# Reshaping a nanobody against a bacterial four-helix bundle

The target is a bacterial four-helix bundle protein, or possibly one domain of it. The site is a helical surface mixing hydrophobic side chains with polar and charged ones, and the binder, a nanobody, meets it with all three CDR loops.

Target sequence: MTSQIRRACVSIPANIAEGCGRDGNAELSRFLQIALGSATELEYHVLLARDLDMLTAKDHDWLNSQIDEITKMLISLIQKIRQS

Starting nanobody: EVQLQASGGGLVQAGGSLRLSCAASGRTIHTFTMAWFRQAPGKEREFVTAIDLIDGTTSYTDSVKGRFTISRDNAKNTVYLEMNSLKPEDTAVYYCATTRNISFSDEIRVEDMNYWGQGTQVTVSS

Computed backbone of the complex, before any changes:
């Protein structure tokens, strides 16, 4: 796994945890958007790694599935906070 | 790669209407803004309208406000542009584009887009 993929995998949980420890929906929304940015970066690097034959199709599909679940959850949370 | 297919262009008289479609296909990668740009002959590609794919917020360039409406159908991965009260100055090739950038901004630039459609010609005769 490249260092870009590894950095993105670590940042997603950290940004969620930091947002939860702060007051106010505005700060939480900001950290959720940072987390979503990390998930999006990971998604792109996983796609690139597959195109360069650095990942098997099986590993790509598994990683993409995990990223997709996280991405959908983050979007849903951001939507809810924006509607409050 | 994400592939965008813009369609629905054509020739129309001033005051007429057209509906453009932009359908997304290919590899599934999340993007967060869908935008329409246009390029008239001899001019630079310019922003027309965009929709935030997270919450549906829209933005329009001043010259199209009240005449154009952007919308989306999440079930079909398709964004639409309803163009009413068309003017000869609306004549251009219309491009749809999308970006992985999460920030939705009042100033959406050509440089901010990651994926582009081929474009569809809109010609408004006087």
């Amino acid at each position: 796994m490249t260092s870009q993929i590894r950095r993105a995998c670590v940042s997603i949980p950290a940004n969620i945890a930091e947002g939860c420890g702060r007051d106010g929906n505005a700060e939480l929304s900001r950290f959720l958007q940072i987390a979503l940015g990390s998930a999006t970066e990971l998604e792109y690097h996983v796609l690139l790694a597959r195109d360069l034959d650095m990942l098997t199709a099986k590993d790509h599909d598994w990683l993409n599935s995990q990223i997709d679940e996280i991405t959908k959850m983050l979007i849903s949370l951001i939507q809810k906070i924006r509607q409050s | 790669e994400v592939q965008l297919q813009a369609s629905g262009g054509g020739l129309v008289q001033a005051g007429g209407s057209l509906r453009l479609s932009c359908a997304a296909s290919g590899r599934t990668i999340h993007t967060f803004t869908m935008a329409w740009f246009r390029q008239a002959p001899g001019k630079e590609r310019e922003f027309v309208t965009a929709i935030d794919l997270i919450d549906g917020t829209t933005s329009y360039t001043d010259s199209v406000k009240g005449r154009f409406t952007i919308s989306r159908d999440n079930a079909k991965n398709t964004v639409y542009l309803e163009m009413n009260s068309l003017k000869p100055e609306d004549t251009a090739v219309y491009y749809c584009a999308t970006t992985r950038n999460i920030s939705f901004s009042d100033e959406i630039r050509v440089e901010d887009m990651n994926y582009w459609g081929q474009g569809t010609q809109v010609t408004v005769s006087s």

Numbering is sequential along each chain rather than by an antibody scheme. All structures and effects come from comparing computed models, not from measurements. Each trial makes substitutions in the working design, the best binder so far.

## Trial 1: I54N

Problem: Explain whether I54N gains or loses predicted affinity compared with the starting design.

Solution: It loses a great deal. In CDR2, Ile54 packs against target Ile78 and makes a backbone hydrogen bond to target Gln79. With asparagine no reliable pose emerges, probably because a polar amide is a poor partner for Ile78.

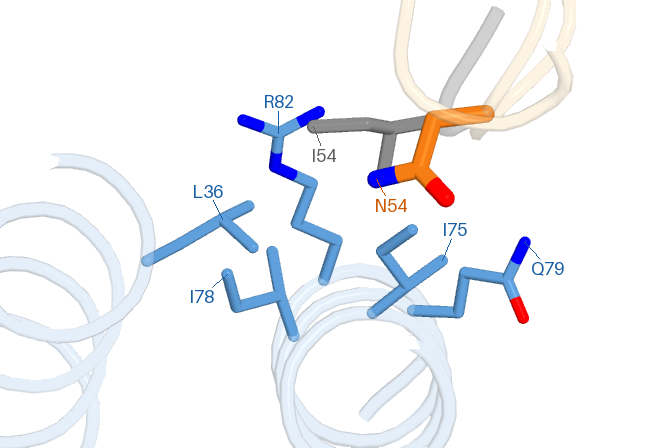
I54N overlaid on the earlier pose, with the old side chain gray, the new one orange and target residues, including Ile78 and Gln79, blue. Here and below, any dashes link polar atoms that lie close in one sampled model; the text goes by what most predictions agree on, which may be fewer bonds.

## Trial 2: R27K and S103R

Problem: Would you expect R27K with S103R to loosen the binder's hold?

Solution: No, the predicted hold is about the same, so neither is kept. In CDR1, Arg27 touches target Leu47 and pairs with target Asp51. As the pose shifts, Lys27 instead forms salt bridges with target Glu43 and Asp68 and a hydrogen bond to Asn64. Binder Ile29 moves from target Glu43 and Tyr44 to Thr71 and Lys72, so gains may simply offset losses. Position 103, in CDR3, has no steady contact either way.

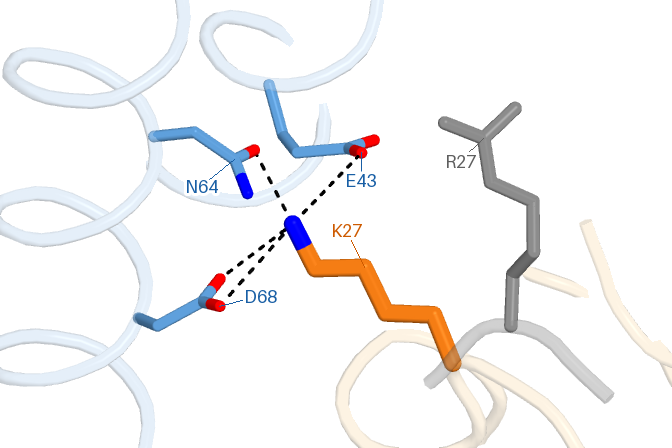
R27K near target Glu43, Asn64 and Asp68, with the old binder overlaid on the new pose.

## Trial 3: R27K and I29L

Problem: Could you tell me whether R27K with I29L tends to improve or spoil binding?

Solution: It improves predicted binding, and both join the working design. The pose shifts, and Lys27 again reaches target Glu43, Asp68 and Asn64. Where Ile29 lay against target Glu43 and Tyr44, Leu29 rests on Asp68, Thr71 and Lys72. Binder His30 trades its hydrogen bonds to target Glu43 for one to Thr40, whose backbone also bonds to binder Arg100. Leucine may fit the shifted pose better, though neither substitution is tested alone.

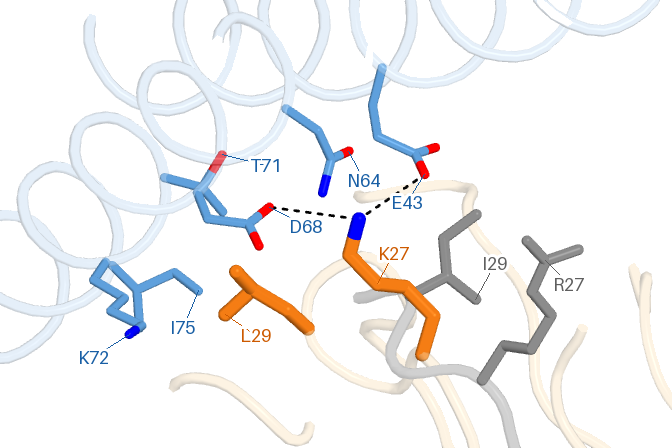
I29L and R27K near target Glu43, Asp68, Thr71 and Lys72, with the old binder overlaid on the new pose.

## Trial 4: L53F

Problem: Suppose someone swaps in L53F. Is that an upgrade for binding?

Solution: No, it is a large predicted downgrade. Leu53 in CDR2 only grazes target Gln79, yet phenylalanine leaves the placement uncertain. So slight a contact does not explain the loss; the ring may crowd its own loop.

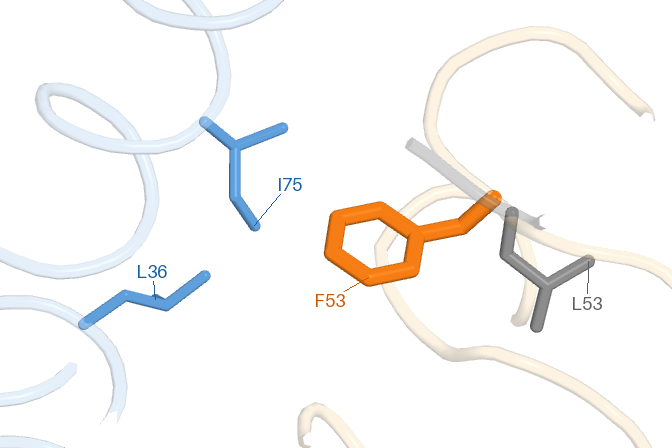
L53F with target Leu36 and Ile75.

## Trial 5: D52Y

Problem: Is binding enhanced by D52Y?

Solution: No, predicted binding is greatly diminished. Asp52 in CDR2 forms a salt bridge with target Arg82, and the tyrosine variant finds no convincing pose. A bulky, neutral ring presumably cannot replace that compact carboxylate.

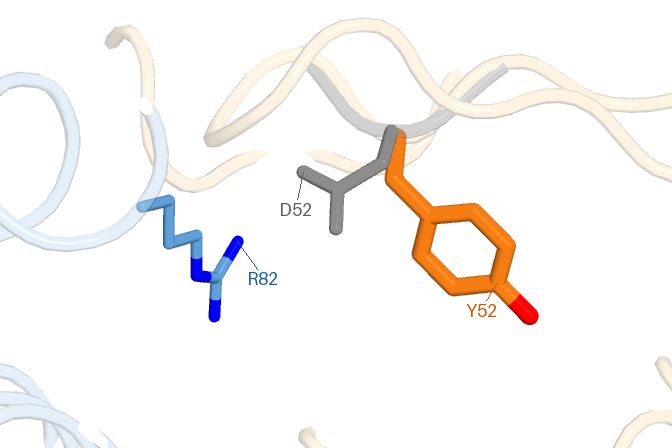
D52Y overlaid on the earlier pose beside target Arg82.

## Trial 6: I54Q

Problem: Explain whether I54Q gains or loses affinity compared with the working design.

Solution: It loses heavily in the prediction, with no dependable pose. Glutamine is longer than asparagine but still puts an amide where Ile54 meets target Ile78. Together, the two results suggest that this contact needs a nonpolar surface.

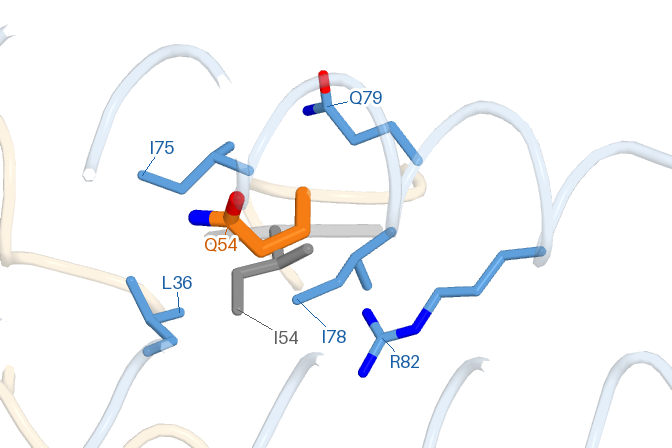
I54Q with target Ile75, Ile78 and Gln79.

## Trial 7: D55E and R100H

Problem: Would you expect D55E with R100H to loosen the binder's hold?

Solution: Yes, the modelled hold loosens sharply. Asp55 in CDR2 lies against target Arg82 in a salt bridge, while Arg100 in CDR3 engages target Thr40 and pairs with Glu43. The variant has no trustworthy pose. Glutamate keeps the charge but lengthens the reach, and histidine is shorter than arginine and mostly neutral; either could be responsible.

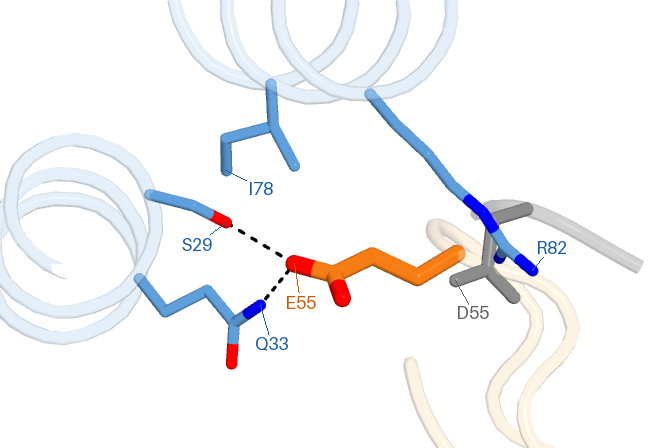
D55E with target Ile78 and Arg82.

## Trial 8: I102T

Problem: Could you tell me whether I102T tends to improve or spoil binding?

Solution: It improves predicted binding and enters the working design. Ile102 in CDR3 packs against target Gln33, Leu36 and Gly37. Thr102 keeps the last two contacts and makes a backbone hydrogen bond to Gln33, while binder Phe32 picks up target Ile75. The smaller side chain may let the loop settle closer to the helix.

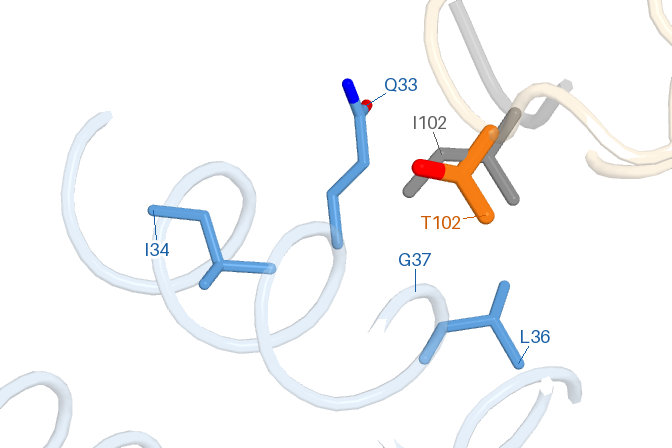
I102T with target Gln33, Leu36 and Gly37.

## Trial 9: T102Y and S103L

Problem: Suppose someone swaps in T102Y and S103L. Is that an upgrade?

Solution: No, the model shows a steep downgrade and cannot place the binder with confidence. In the working design, Thr102 and Ser103 both hydrogen-bond to target Gln33. Tyrosine may be too large against target Gly37, and leucine lacks serine's hydroxyl, but their effects cannot be separated.

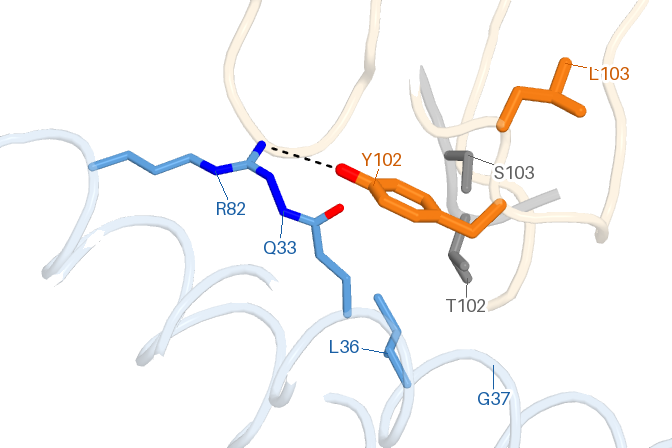
T102Y and S103L with target Gln33, Leu36 and Gly37.

## Trial 10: L29Q

Problem: Is binding enhanced by L29Q?

Solution: No, computed binding is much diminished, and the pose becomes uncertain. Leu29's target partners, Asp68, Thr71 and Lys72, are polar, but their side chains also contain carbon surfaces. Leucine probably covers these better than glutamine can.

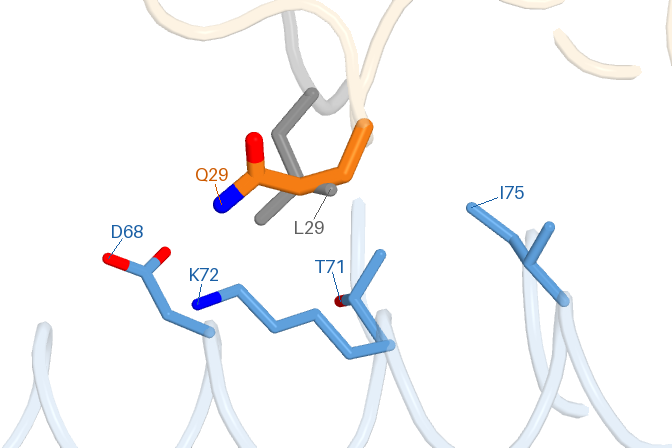
L29Q with target Asp68, Thr71 and Lys72.

## Trial 11: L53K and I54L

Problem: Explain whether L53K with I54L gains or loses affinity.

Solution: It loses much of its predicted affinity. Lys53, like leucine, only brushes target Gln79. Leu54 packs on target Ile75, giving up isoleucine's contacts with Ile78 and Gln79, and binder Thr102 loses its bond to target Gln33. Shape may matter at 54 as well as hydrophobicity, although the new charge at 53 could contribute.

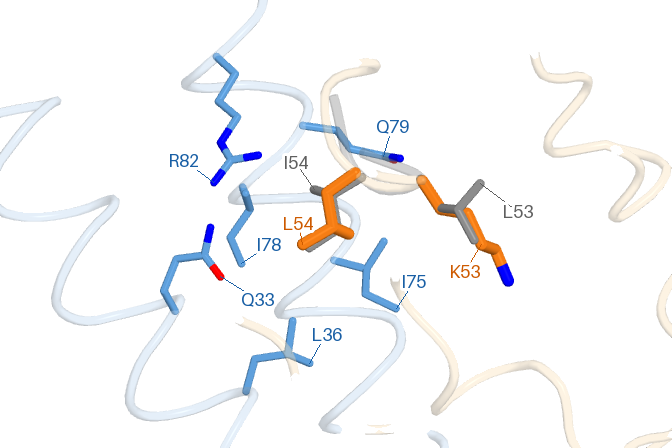
I54L and L53K with target Ile75, Ile78 and Gln79.

## Trial 12: L29V and T102Q

Problem: Would you expect L29V with T102Q to loosen the binder's hold?

Solution: Yes, the predicted hold is far looser, with no credible pose. Valine may fall short of target Asp68, Thr71 and Lys72, which Leu29 covers. Glutamine may be too long for Thr102's place against target Leu36 and Gly37. The trial cannot say which matters more.

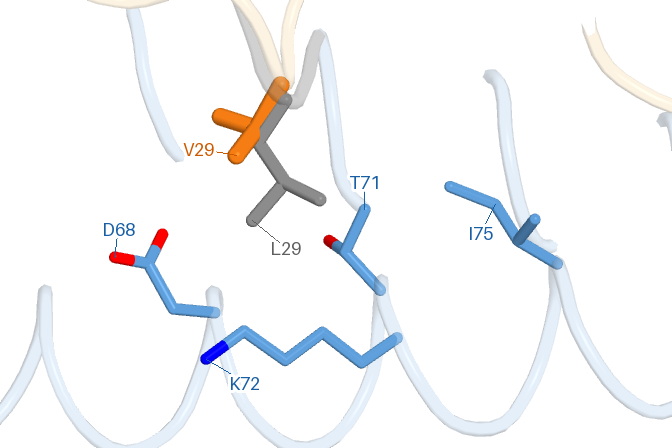
L29V overlaid on the earlier pose near target Asp68, Thr71 and Lys72.

## Trial 13: S103G

Problem: Could you tell me whether S103G tends to improve or spoil binding?

Solution: It spoils predicted binding. Gly103 still bonds to target Gln33, now through its backbone, but binder Thr102 loses its own bond there and binder His30 stops packing on target Thr40. Glycine's flexibility may unsettle the loop.

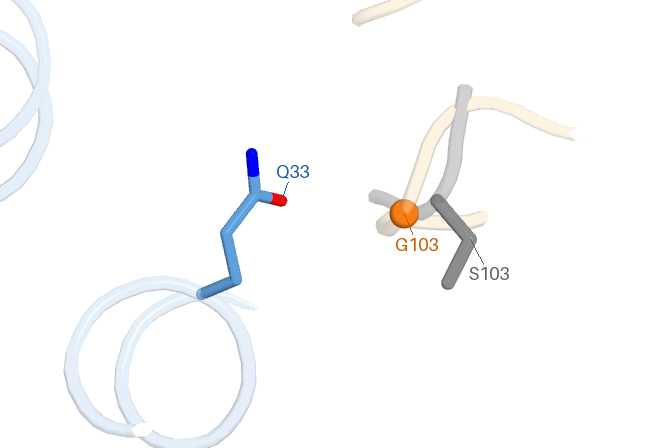
S103G beside target Gln33.

## Trial 14: D52E and R100H

Problem: Suppose someone swaps in D52E and R100H. Is that an upgrade?

Solution: No, it is a severe predicted downgrade, without a reliable pose. Glutamate could misalign Asp52's salt bridge to target Arg82, and histidine could forfeit Arg100's links to target Thr40 and Glu43. R100H has now featured in two large losses, but never alone.

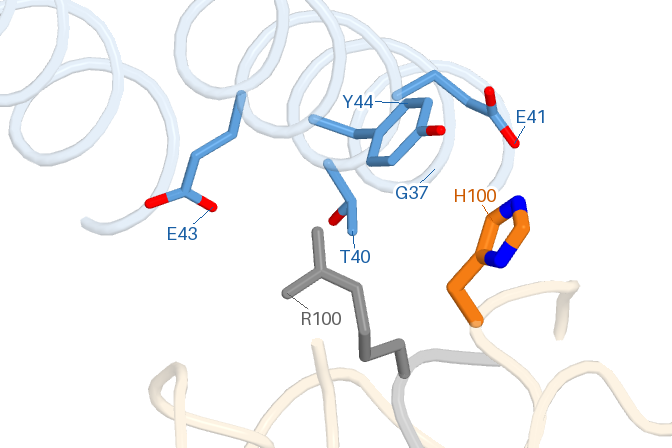
R100H with target Thr40, Glu43 and Tyr44.

## Trial 15: I54A and T102N

Problem: Is binding enhanced by I54A with T102N?

Solution: No, modelled binding is sharply diminished, and the binder's position is unresolved. Alanine removes most of the side chain that meets target Ile78. Asparagine lacks the methyl group that may help Thr102 sit against target Leu36 and Gly37. Either change could account for the loss.

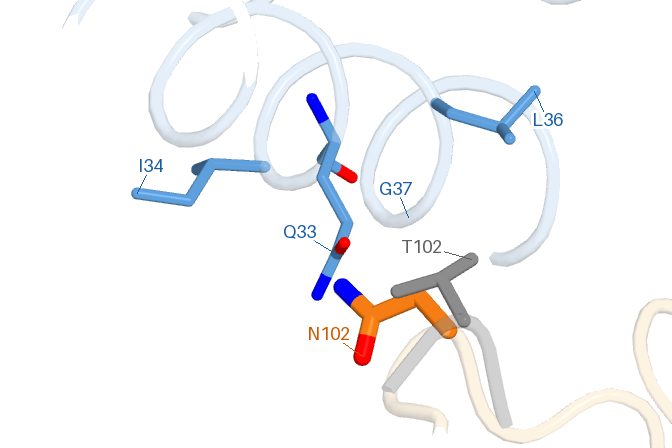
T102N overlaid on the earlier pose near target Gln33, Leu36 and Gly37.

## Trial 16: T102P and E107Y

Problem: Explain whether T102P with E107Y gains or loses affinity.

Solution: It gains predicted affinity, and both are kept. Pro102 packs against target Gln33, Leu36 and Gly37 without threonine's backbone hydrogen bond, so that bond appears dispensable. Its compact ring may stiffen CDR3 in a suitable shape. Position 107, also in CDR3, has no steady contact before or after, but an indirect contribution remains possible.

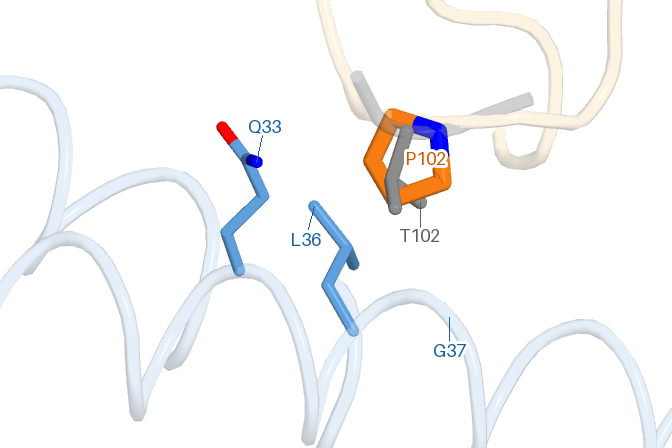
T102P with target Gln33, Leu36 and Gly37.

## The final design

The best design overall comes from trial 16 and carries R27K, I29L, I102P and E107Y. Its interface is confidently modelled, and its predicted binding is far better than the starting nanobody's.

Final nanobody: EVQLQASGGGLVQAGGSLRLSCAASGKTLHTFTMAWFRQAPGKEREFVTAIDLIDGTTSYTDSVKGRFTISRDNAKNTVYLEMNSLKPEDTAVYYCATTRNPSFSDYIRVEDMNYWGQGTQVTVSS

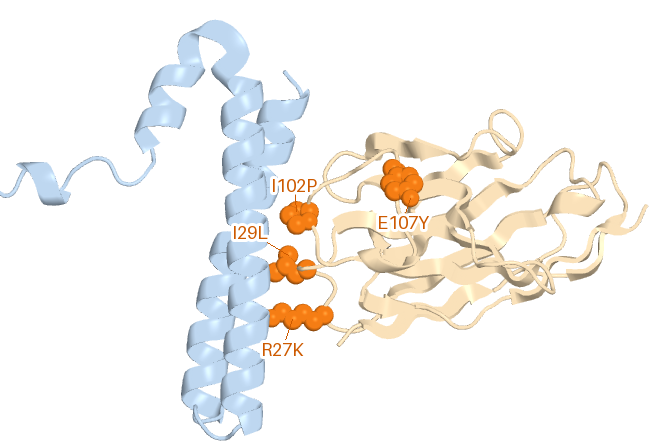
The final complex, with the target pale blue, the binder pale orange and side chains that differ from the start as orange spheres.

## What this target wants

In CDR1, the predictions favor Lys27 between target Glu43 and Asp68, together with a nonpolar Leu29 over target Thr71 and Lys72. His30 bonds to target Thr40 and Asp68, and Phe32 covers target Leu36, Thr40 and Ile75, though neither binder position is varied.

In CDR2, they favor the short acids Asp52 and Asp55 around target Arg82, and Ile54 against target Ile78. In CDR3, they favor the long, positive Arg100 at target Thr40 and Glu43, a compact proline or threonine at 102 against target Leu36 and Gly37, and serine over glycine at 103.

The clearest things to avoid are amides at binder positions 29 and 54 and aromatic rings at 52 and 53. Longer acids at 52 or 55, histidine at 100, and tyrosine or amides at 102 also look unfavorable in the models, but that evidence comes only from paired substitutions.